Side-chain swaps in an antibody Fv against a Bacillota thioesterase

The antibody covers a patch of the thioesterase built from helices, strands and the loops beside them. Charged side chains are plentiful here, with glutamates, lysines and arginines scattered among nonpolar spots formed by isoleucine, leucine, proline and aromatic rings. Every structure and effect described here is a prediction, with no binding measurements behind it.

The target, possibly a single domain of the enzyme: MKEWQICHSFSMEAVLAPNIVTIWRFIMEQIEIAEYQKILERNPFCKLLGLEVTSVSEGHVQGRIPFDSRFQNMYGDYHGGALYAAADTFCGLAAITYGSYVTTIDANMQYLRAGRDTEYITYDASVIKRGRTITVVQFSCCDDKGTLINTGTFSFYSKENACPAGIFEK

The starting Fv: VH: EVKLVESGGGLVKPGGSLKLSCAASGFDFRKFSMSWVRQSPEKRLEWVAEVQRYDSPTYYPDTVTGRFTISRDNAKNILYLEMSSLRSEDTAMYYCTRELNPYGNTHYFAYWGQGTLVTVSA VL: DILLTQSPASLSASVGETVTITCRASENIYKYLAWYQQKQGKSPQLLVYNANTLAEGVPSRFSGSGSDTQFSLKINTLQPEDFGTYYCQHDYVRPYTFGGGTKLEIK

The predicted pose of the binder on its target:
Amino acid sequence: MKEWQICHSFSMEAVLAPNIVTIWRFIMEQIEIAEYQKILERNPFCKLLGLEVTSVSEGHVQGRIPFDSRFQNMYGDYHGGALYAAADTFCGLAAITYGSYVTTIDANMQYLRAGRDTEYITYDASVIKRGRTITVVQFSCCDDKGTLINTGTFSFYSKENACPAGIFEK
Amino acid sequence: EVKLVESGGGLVKPGGSLKLSCAASGFDFRKFSMSWVRQSPEKRLEWVAEVQRYDSPTYYPDTVTGRFTISRDNAKNILYLEMSSLRSEDTAMYYCTRELNPYGNTHYFAYWGQGTLVTVSA
Amino acid sequence: DILLTQSPASLSASVGETVTITCRASENIYKYLAWYQQKQGKSPQLLVYNANTLAEGVPSRFSGSGSDTQFSLKINTLQPEDFGTYYCQHDYVRPYTFGGGTKLEIK
Repeated sequence: MKEWQICHSFSMEAVLAPNIVTIWRFIMEQIEIAEYQKILERNPFCKLLGLEVTSVSEGHVQGRIPFDSRFQNMYGDYHGGALYAAADTFCGLAAITYGSYVTTIDANMQYLRAGRDTEYITYDASVIKRGRTITVVQFSCCDDKGTLINTGTFSFYSKENACPAGIFEK
Repeated sequence: EVKLVESGGGLVKPGGSLKLSCAASGFDFRKFSMSWVRQSPEKRLEWVAEVQRYDSPTYYPDTVTGRFTISRDNAKNILYLEMSSLRSEDTAMYYCTRELNPYGNTHYFAYWGQGTLVTVSA
Repeated sequence: DILLTQSPASLSASVGETVTITCRASENIYKYLAWYQQKQGKSPQLLVYNANTLAEGVPSRFSGSGSDTQFSLKINTLQPEDFGTYYCQHDYVRPYTFGGGTKLEIK
């Protein structure tokens, strides 16, 4: 299966240089998002958190966790554990884009601001090191106004079993 | 009061195209995922398209993937469904629907329009 | 895709009776099931979500139960306005699917 690039600024490219390749890449990204979303929904914890994949490409995932009153801490802000679970999940998905399921080995996370007065938190997860069996992923997350909330790094061990949603061949 | 009003249904020949609209009012439209659900003449219900809050991503079942495109205009509070390569089995009442609440992972169709009829016949 | 099998396909009952409609899922969907009522010529209306939570404004004579693969909708003390068709629907994983429906007719 061919690897497809994602066009996040598709409306801008369509105005300036519209072509069938750009439109086709957008359609293929929607298919990839749907497949990765199925992985999340079949995990009961991810389903409970309401995690949403919004972008997928090789070594890169964007997503969000919507606000939910069930996941508030005692101050009414996003619970730090919920924010961690979203980071672990989206970083894991970024590692999975290389074709194998993964398991978390290690994580470091900086809680820079409270997740307050926001309808969702967005995540951007990028692979920064792909070793033979270990993948290191860096992430940041922002509130719905673009304010940085958390940042961190996760390390994953590649499992032997292939991921059915890994259509990024390499 | 939540209101959803569909339009654009009609009679079309197989292979044809049609664009449905749903005018939404009474809620903050952009904050809710919206869906189209159709009901066949045999009264079977099928979810056929979803667009997430704000404007992406979109989701479809295999029965319509590649033929249907859902979109939303958050400035005008209008949900669209573009249908192409229509088949006789696409004959149905098409309902515009909104999810129960703007957060969490619950995709229950809490609000429904009156529906617009699409008939695909030679 | 997750198949939802409703039974019975149709049911005749008298006002005042208690009826139970069932929905079986082809795989574990935990509690992610809803029930809808559709009266003749009307759009469906949400009755129950998350298996056992009544939607706003739904009379307490309706109750949902079950989890995982087996679910039920119970209507106590059937009223004239309760006749129509009932559908189950899961929101566990896309695609979201509906049961085939149960038609509740007056005896």

Binder residues are marked HC (heavy chain) or LC (light chain), and unmarked residues belong to the target. Numbering runs sequentially along each chain. Each mutant is made from, and compared with, the working design, meaning the best one so far.

1. After HC N105A, predicted affinity for the target is far lower. HC Asn105, in CDR-H3, rests against Gly50 in a target loop, and with alanine there the antibody has no reliable modelled placement. Alanine is shorter and cannot hydrogen-bond through its side chain, so the amide's reach or polarity probably matters. The starting Fv remains the working design.

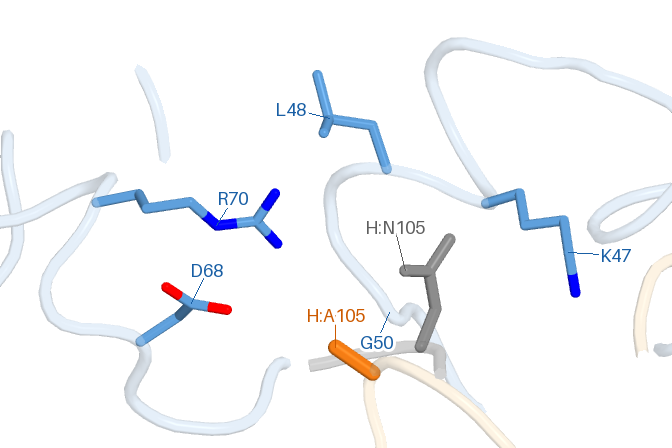
HC N105A near Leu48, Gly50 and Asp68, with the old side chain gray, the new one orange and target residues blue. These views use one predicted model apiece and draw its polar contacts as dashes; the text follows the consensus of the predictions, so the two can differ.

2. The predicted outcome of LC Y96W for engagement of the target is an improvement. The CDR-L3 tyrosine only grazes Glu41, while tryptophan grazes both Glu41 and Lys47. Elsewhere, HC Arg30 gains a salt bridge to Glu119. The larger ring may fill space better, though such light contact hardly explains the gain. This mutant becomes the working design.

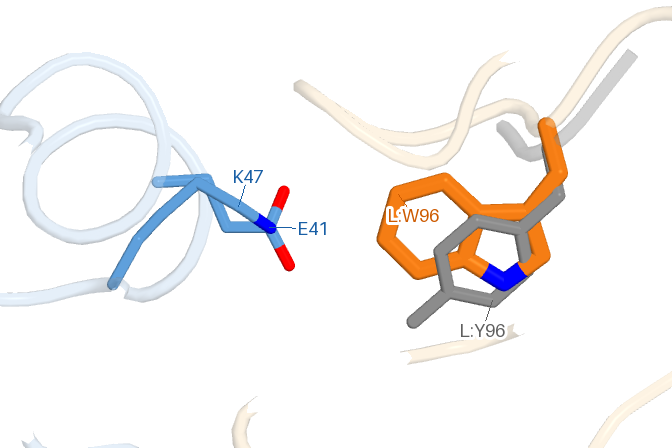
LC Y96W beside Glu41 and Lys47.

3. Mutant LC Y92S registers as about level in predicted affinity. In CDR-L3, the tyrosine lies against Arg42 and Lys47 and hydrogen-bonds to the Arg42 backbone. Serine keeps only the bond from its own backbone to Lys47. The ring therefore seems to contribute less than its contacts suggest. The swap is not kept.

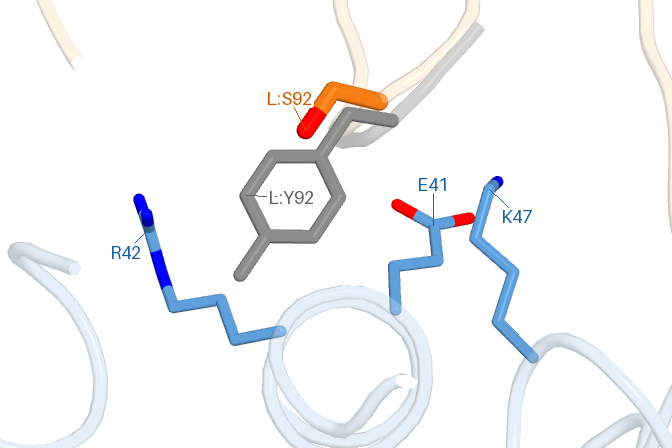
LC Y92S with Glu41, Arg42 and Lys47.

4. Mutant HC G104L has far lower predicted affinity than the working design. This CDR-H3 glycine sits lightly against Gly50, Glu52 and Pro66, whereas leucine just brushes Asp68. The antibody shifts, losing the HC Arg30 bridge to Glu119 and the packing of HC Pro57 on Ile33. The loop may need glycine's small size or backbone freedom.

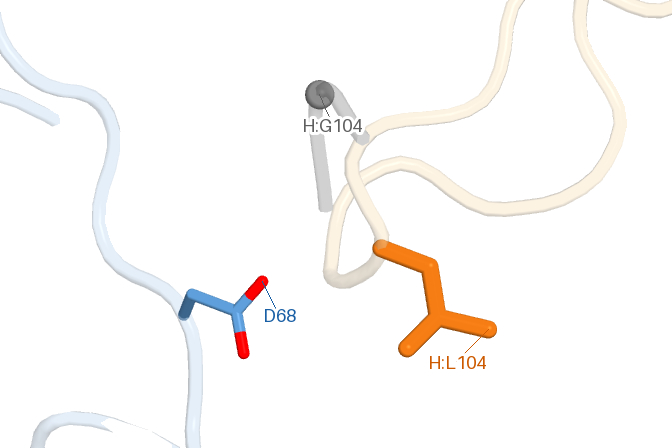
HC G104L near Asp68, with the old binder laid onto the new pose.

5. HC Q52I with HC Y103W is predicted to be roughly equivalent to the working design. At HC 52 in CDR-H2, isoleucine makes the same faint contact with Glu52 and Arg64 as glutamine. In CDR-H3, tryptophan only skims Phe67 and Asp68, where tyrosine packs, and the HC Arg30 bridge to Glu119 disappears. The extra nonpolar surface brings no evident benefit, and neither swap is retained.

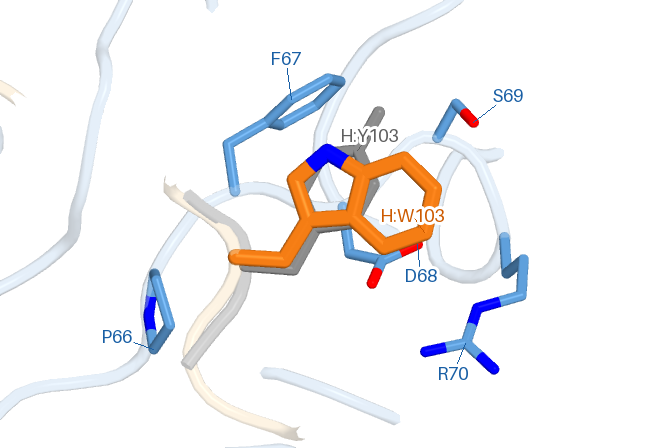
HC Y103W beside Pro66, Phe67 and Asp68.

6. After HC P57L, the computed affinity is higher. Both proline and leucine at this CDR-H2 position pack on Ile33, and leucine's flexible, branched side chain is a natural partner for that nonpolar helix residue. Nearby, HC Asp55 gains a salt bridge to Arg64 and HC Tyr54 settles against Glu119, while HC Ser56 loses its backbone hydrogen bond to Arg64. Removing proline may let the loop seat itself better. The swap joins LC Y96W in the working design.

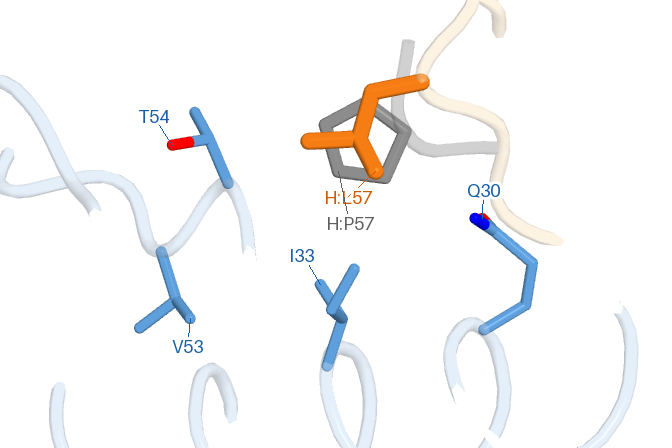
HC P57L with Gln30, Ile33 and Thr54.

7. For modelled engagement of the target, HC R53Y amounts to little change. The CDR-H2 arginine forms a salt bridge with Glu52 and leans on Pro66. Tyrosine instead hydrogen-bonds to Glu52 and Arg64 and packs on both, as well as on Tyr120. HC Tyr103 and LC Tyr92 gain packing, but HC Arg30 loses its bridge to Glu119. A large polar ring apparently makes up for the lost charge. Arginine stays.

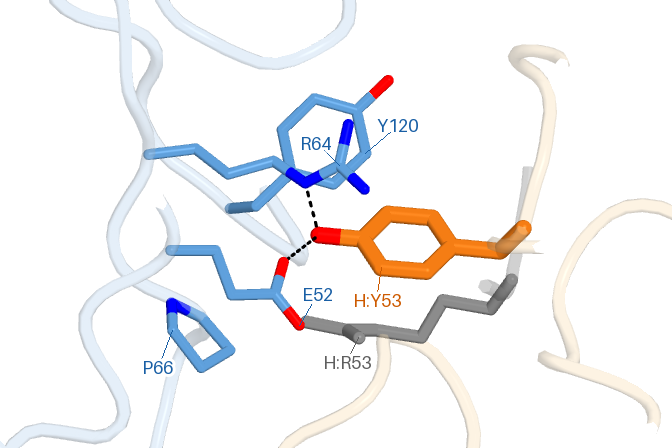
HC R53Y among Glu52, Arg64, Pro66 and Tyr120.

8. The mutant combining HC R53T and LC Y92D registers a steep drop in predicted affinity. No dependable complex emerges. Threonine cannot reproduce the arginine's bridge to Glu52, and aspartate replaces the ring on Arg42 with a negative charge near Glu41. Serine is tolerated at LC 92, so loss of that ring alone is an unlikely cause, but either swap could be responsible.

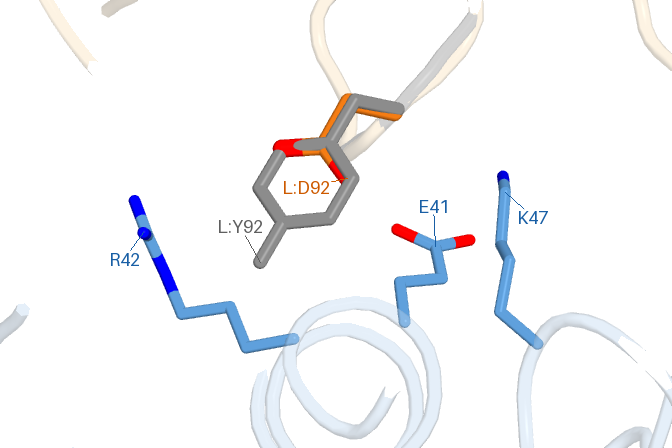
LC Y92D near Glu41, Arg42 and Lys47, with the mutant laid onto the earlier pose.

9. Mutant HC Y59H with LC V93Y falls far below the working design in expected affinity. In CDR-H2, histidine gives up the tyrosine's packing on Ala34 and Gln37 and hydrogen-bonds to Glu52. In CDR-L3, tyrosine keeps the valine's contacts with Lys38, Glu41 and Arg42 and adds a hydrogen bond to Arg42. Other contacts form around Glu52 and Phe67, but HC Lys31 and HC Arg53 lose their bridges to Glu119 and Glu52, and HC Tyr54 leaves Tyr120. The new bonds seem poor compensation, whichever swap drives the rearrangement.

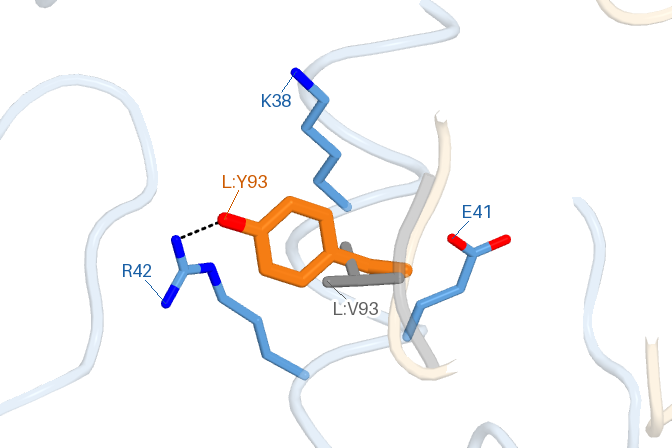
LC V93Y against Lys38, Glu41 and Arg42.

10. HC Y103T with LC Y32H is predicted to bind more strongly than the working design. By now HC Tyr103 only brushes Phe67, and the smaller threonine lightly meets Leu49, Gly50, Pro66, Phe67 and Asp68. In CDR-L1, histidine packs on Lys47 just as tyrosine does. Less bulk may let CDR-H3 settle closer, but the credit cannot be divided between the swaps. Both enter the working design.

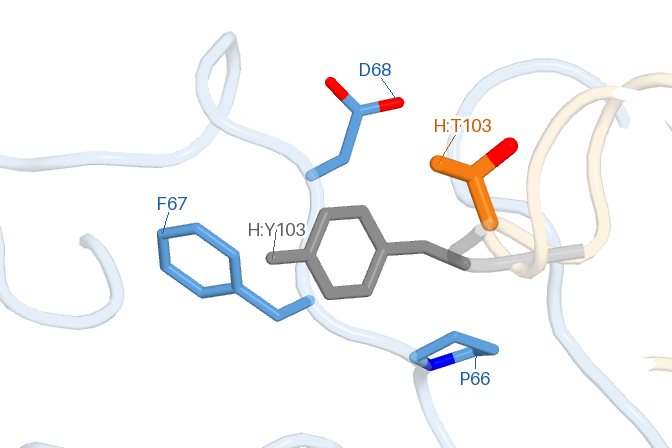
HC Y103T beside Pro66, Phe67 and Asp68.

11. After LC Y92H, predicted affinity is about the same. Like serine, histidine loses the packing and hydrogen bond to Arg42 while keeping the backbone bond to Lys47. HC Thr103 also comes to rest on Asp68. Again the main chain seems to matter more than the ring at LC 92, and tyrosine is left in place.

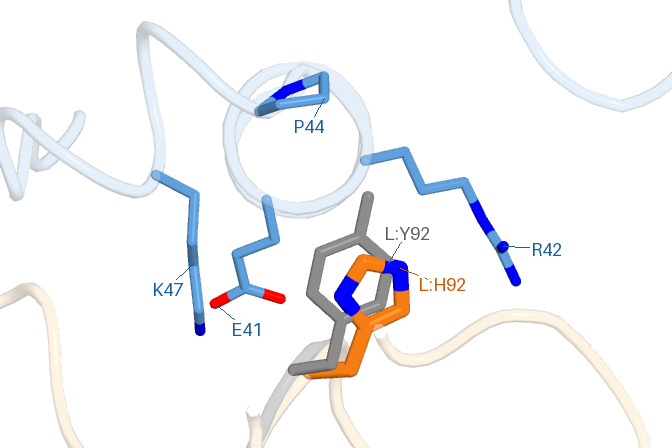
LC Y92H with Arg42, Pro44 and Lys47.

12. The computed outcome of HC R53N with LC E27L is a large loss of engagement. Asparagine hydrogen-bonds to Arg64 and removes a positive charge from its vicinity, but forfeits the bridge to Glu52. In CDR-L1, leucine scarcely reaches Arg42, the glutamate's salt-bridge partner. Giving up charge pairs on both chains plausibly explains the result, though their separate costs are unknown.

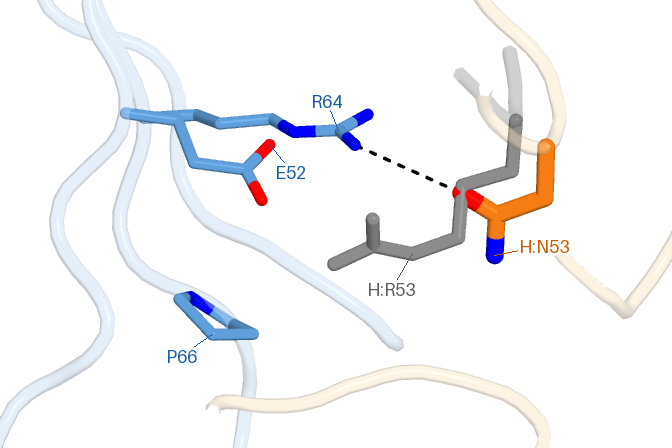
HC R53N near Glu52, Arg64 and Pro66.

13. Mutant HC G104Y registers lower in predicted affinity. The ring makes only glancing contact with Asp68 and Arg70, away from the glycine's neighbors Gly50, Glu52 and Pro66. HC Asn105 now packs on Gly50 but loses the hydrogen bonds it makes in the working design, to Asp68 and the Leu48 backbone. HC Arg53 moves away from the like charge of Arg64, which evidently is not enough. As with leucine, a bulky side chain seems to disturb the loop's fit.

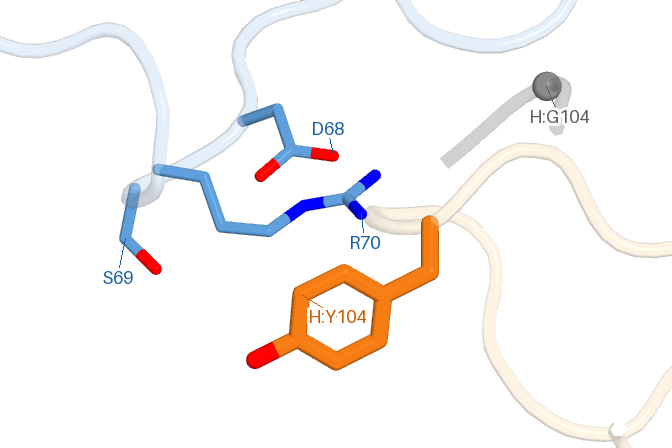
HC G104Y near Asp68 and Arg70, with the old binder laid onto the new pose.

14. Mutant HC Y59E has much lower expected affinity than the working design. The tyrosine covers Ala34 and Gln37 on the target helix, and with glutamate no convincing binding arrangement is found. A charged carboxylate is a poor substitute for a broad ring on this uncharged spot. The result isolates the position and fits the earlier loss in the mutant carrying histidine here.

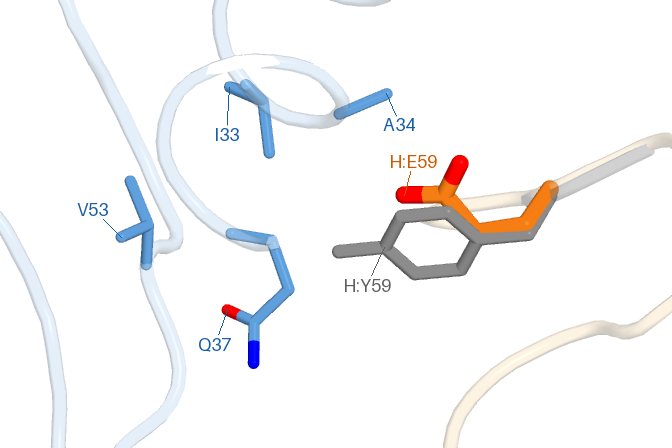
HC Y59E near Ile33, Ala34 and Gln37, with the mutant laid onto the earlier pose.

15. HC Y54I with LC W96K is predicted to bind far more weakly than the working design. The antibody cannot be placed with confidence. Isoleucine lacks the hydroxyl and ring with which the CDR-H2 tyrosine bonds to Glu119 and packs on Tyr120. Lysine replaces a large ring with a positive charge near Glu41, but also near Lys47. Either change could do the damage.

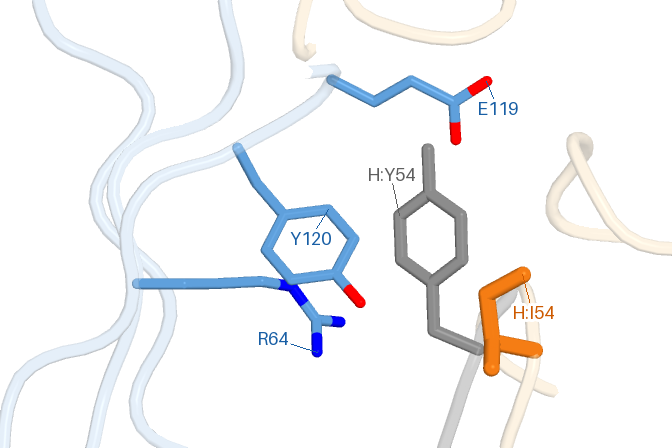
HC Y54I near Arg64, Glu119 and Tyr120, with the mutant laid onto the earlier pose.

16. After HC L57F, modelled affinity is lower. In the working design, leucine spans Ile33 and Thr54. Phenylalanine keeps only Thr54, although HC Arg53 gains a backbone hydrogen bond to Arg64. Proline and leucine both reach Ile33, so this spot appears to suit an aliphatic shape better than a larger, flat ring. Leucine stays.

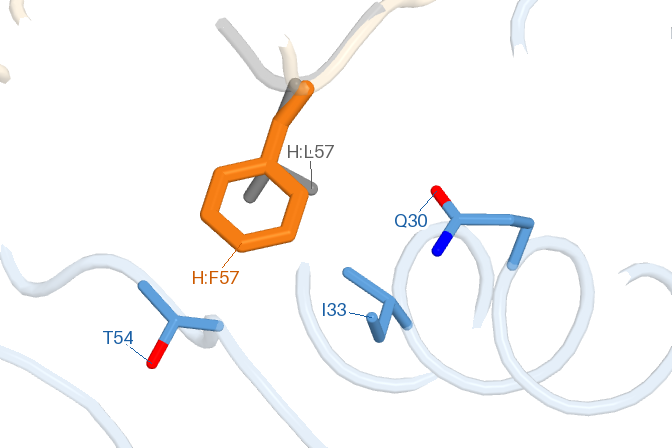
HC L57F with Ile33 and Thr54, with the old binder laid onto the new pose.

17. The predicted outcome of HC G104D with LC R94N is a severe loss of engagement. No trustworthy complex results. The CDR-L3 arginine holds Glu41 through a salt bridge and a backbone hydrogen bond, and neutral asparagine cannot supply the bridge. Aspartate adds bulk and negative charge near Glu52 and Asp68. Since other replacements of this glycine are harmful by themselves, the cost of losing the arginine remains uncertain.

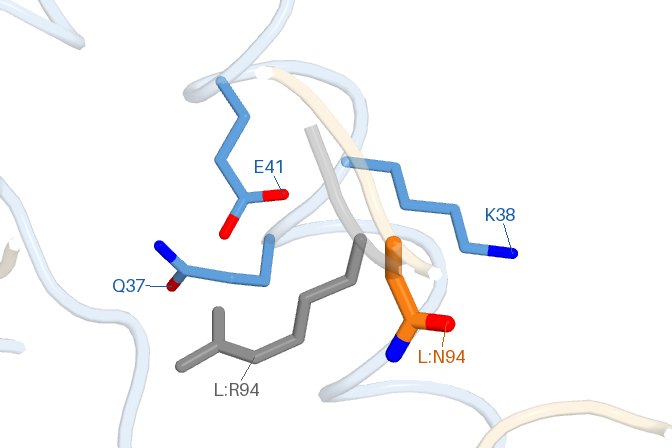
LC R94N near Gln37, Lys38 and Glu41, with the mutant laid onto the earlier pose.

The best design overall is mutant 10, which carries HC P57L, HC Y103T, LC Y32H and LC Y96W. It is predicted to bind far better than the starting Fv, with a confidently modelled interface.

Its sequence: VH: EVKLVESGGGLVKPGGSLKLSCAASGFDFRKFSMSWVRQSPEKRLEWVAEVQRYDSLTYYPDTVTGRFTISRDNAKNILYLEMSSLRSEDTAMYYCTRELNPTGNTHYFAYWGQGTLVTVSA VL: DILLTQSPASLSASVGETVTITCRASENIYKHLAWYQQKQGKSPQLLVYNANTLAEGVPSRFSGSGSDTQFSLKINTLQPEDFGTYYCQHDYVRPWTFGGGTKLEIK

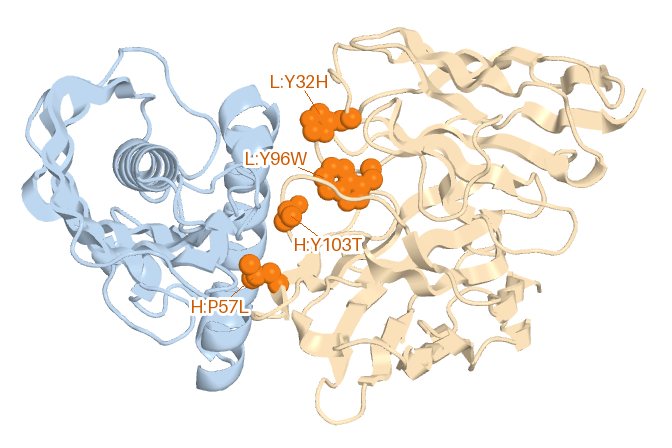
The final complex, with the target pale blue, the binder pale orange and side chains that differ from the start as orange spheres.

The predictions favor a binder that covers the target's uncharged spots with well-fitted side chains: leucine at HC 57 on Ile33 and Thr54, and tyrosine at HC 59 on Ala34 and Gln37. In CDR-H3 they favor glycine at HC 104 and asparagine at HC 105, which bonds to Asp68 and the Leu48 backbone. Tryptophan is preferred at LC 96, and threonine at HC 103 together with histidine at LC 32.

Complementary charges complete the modelled interface: HC Lys31 with Glu119, HC Arg53 with Glu52, HC Asp55 with Arg64, LC Glu27 with Arg42 and LC Arg94 with Glu41. HC Tyr54 engages Glu119 and Tyr120, LC Val93 rests on the helix around Glu41, and LC 91 and 92 hold Lys47 through their backbones. Most of these contacts are not tested singly. There is latitude at HC 53 for tyrosine and at LC 92 for serine or histidine.

The predictions argue against bulk at HC 104, alanine at HC 105, phenylalanine at HC 57 and an acid at HC 59. They also caution against giving up several salt bridges at once, even when new hydrogen bonds appear in exchange.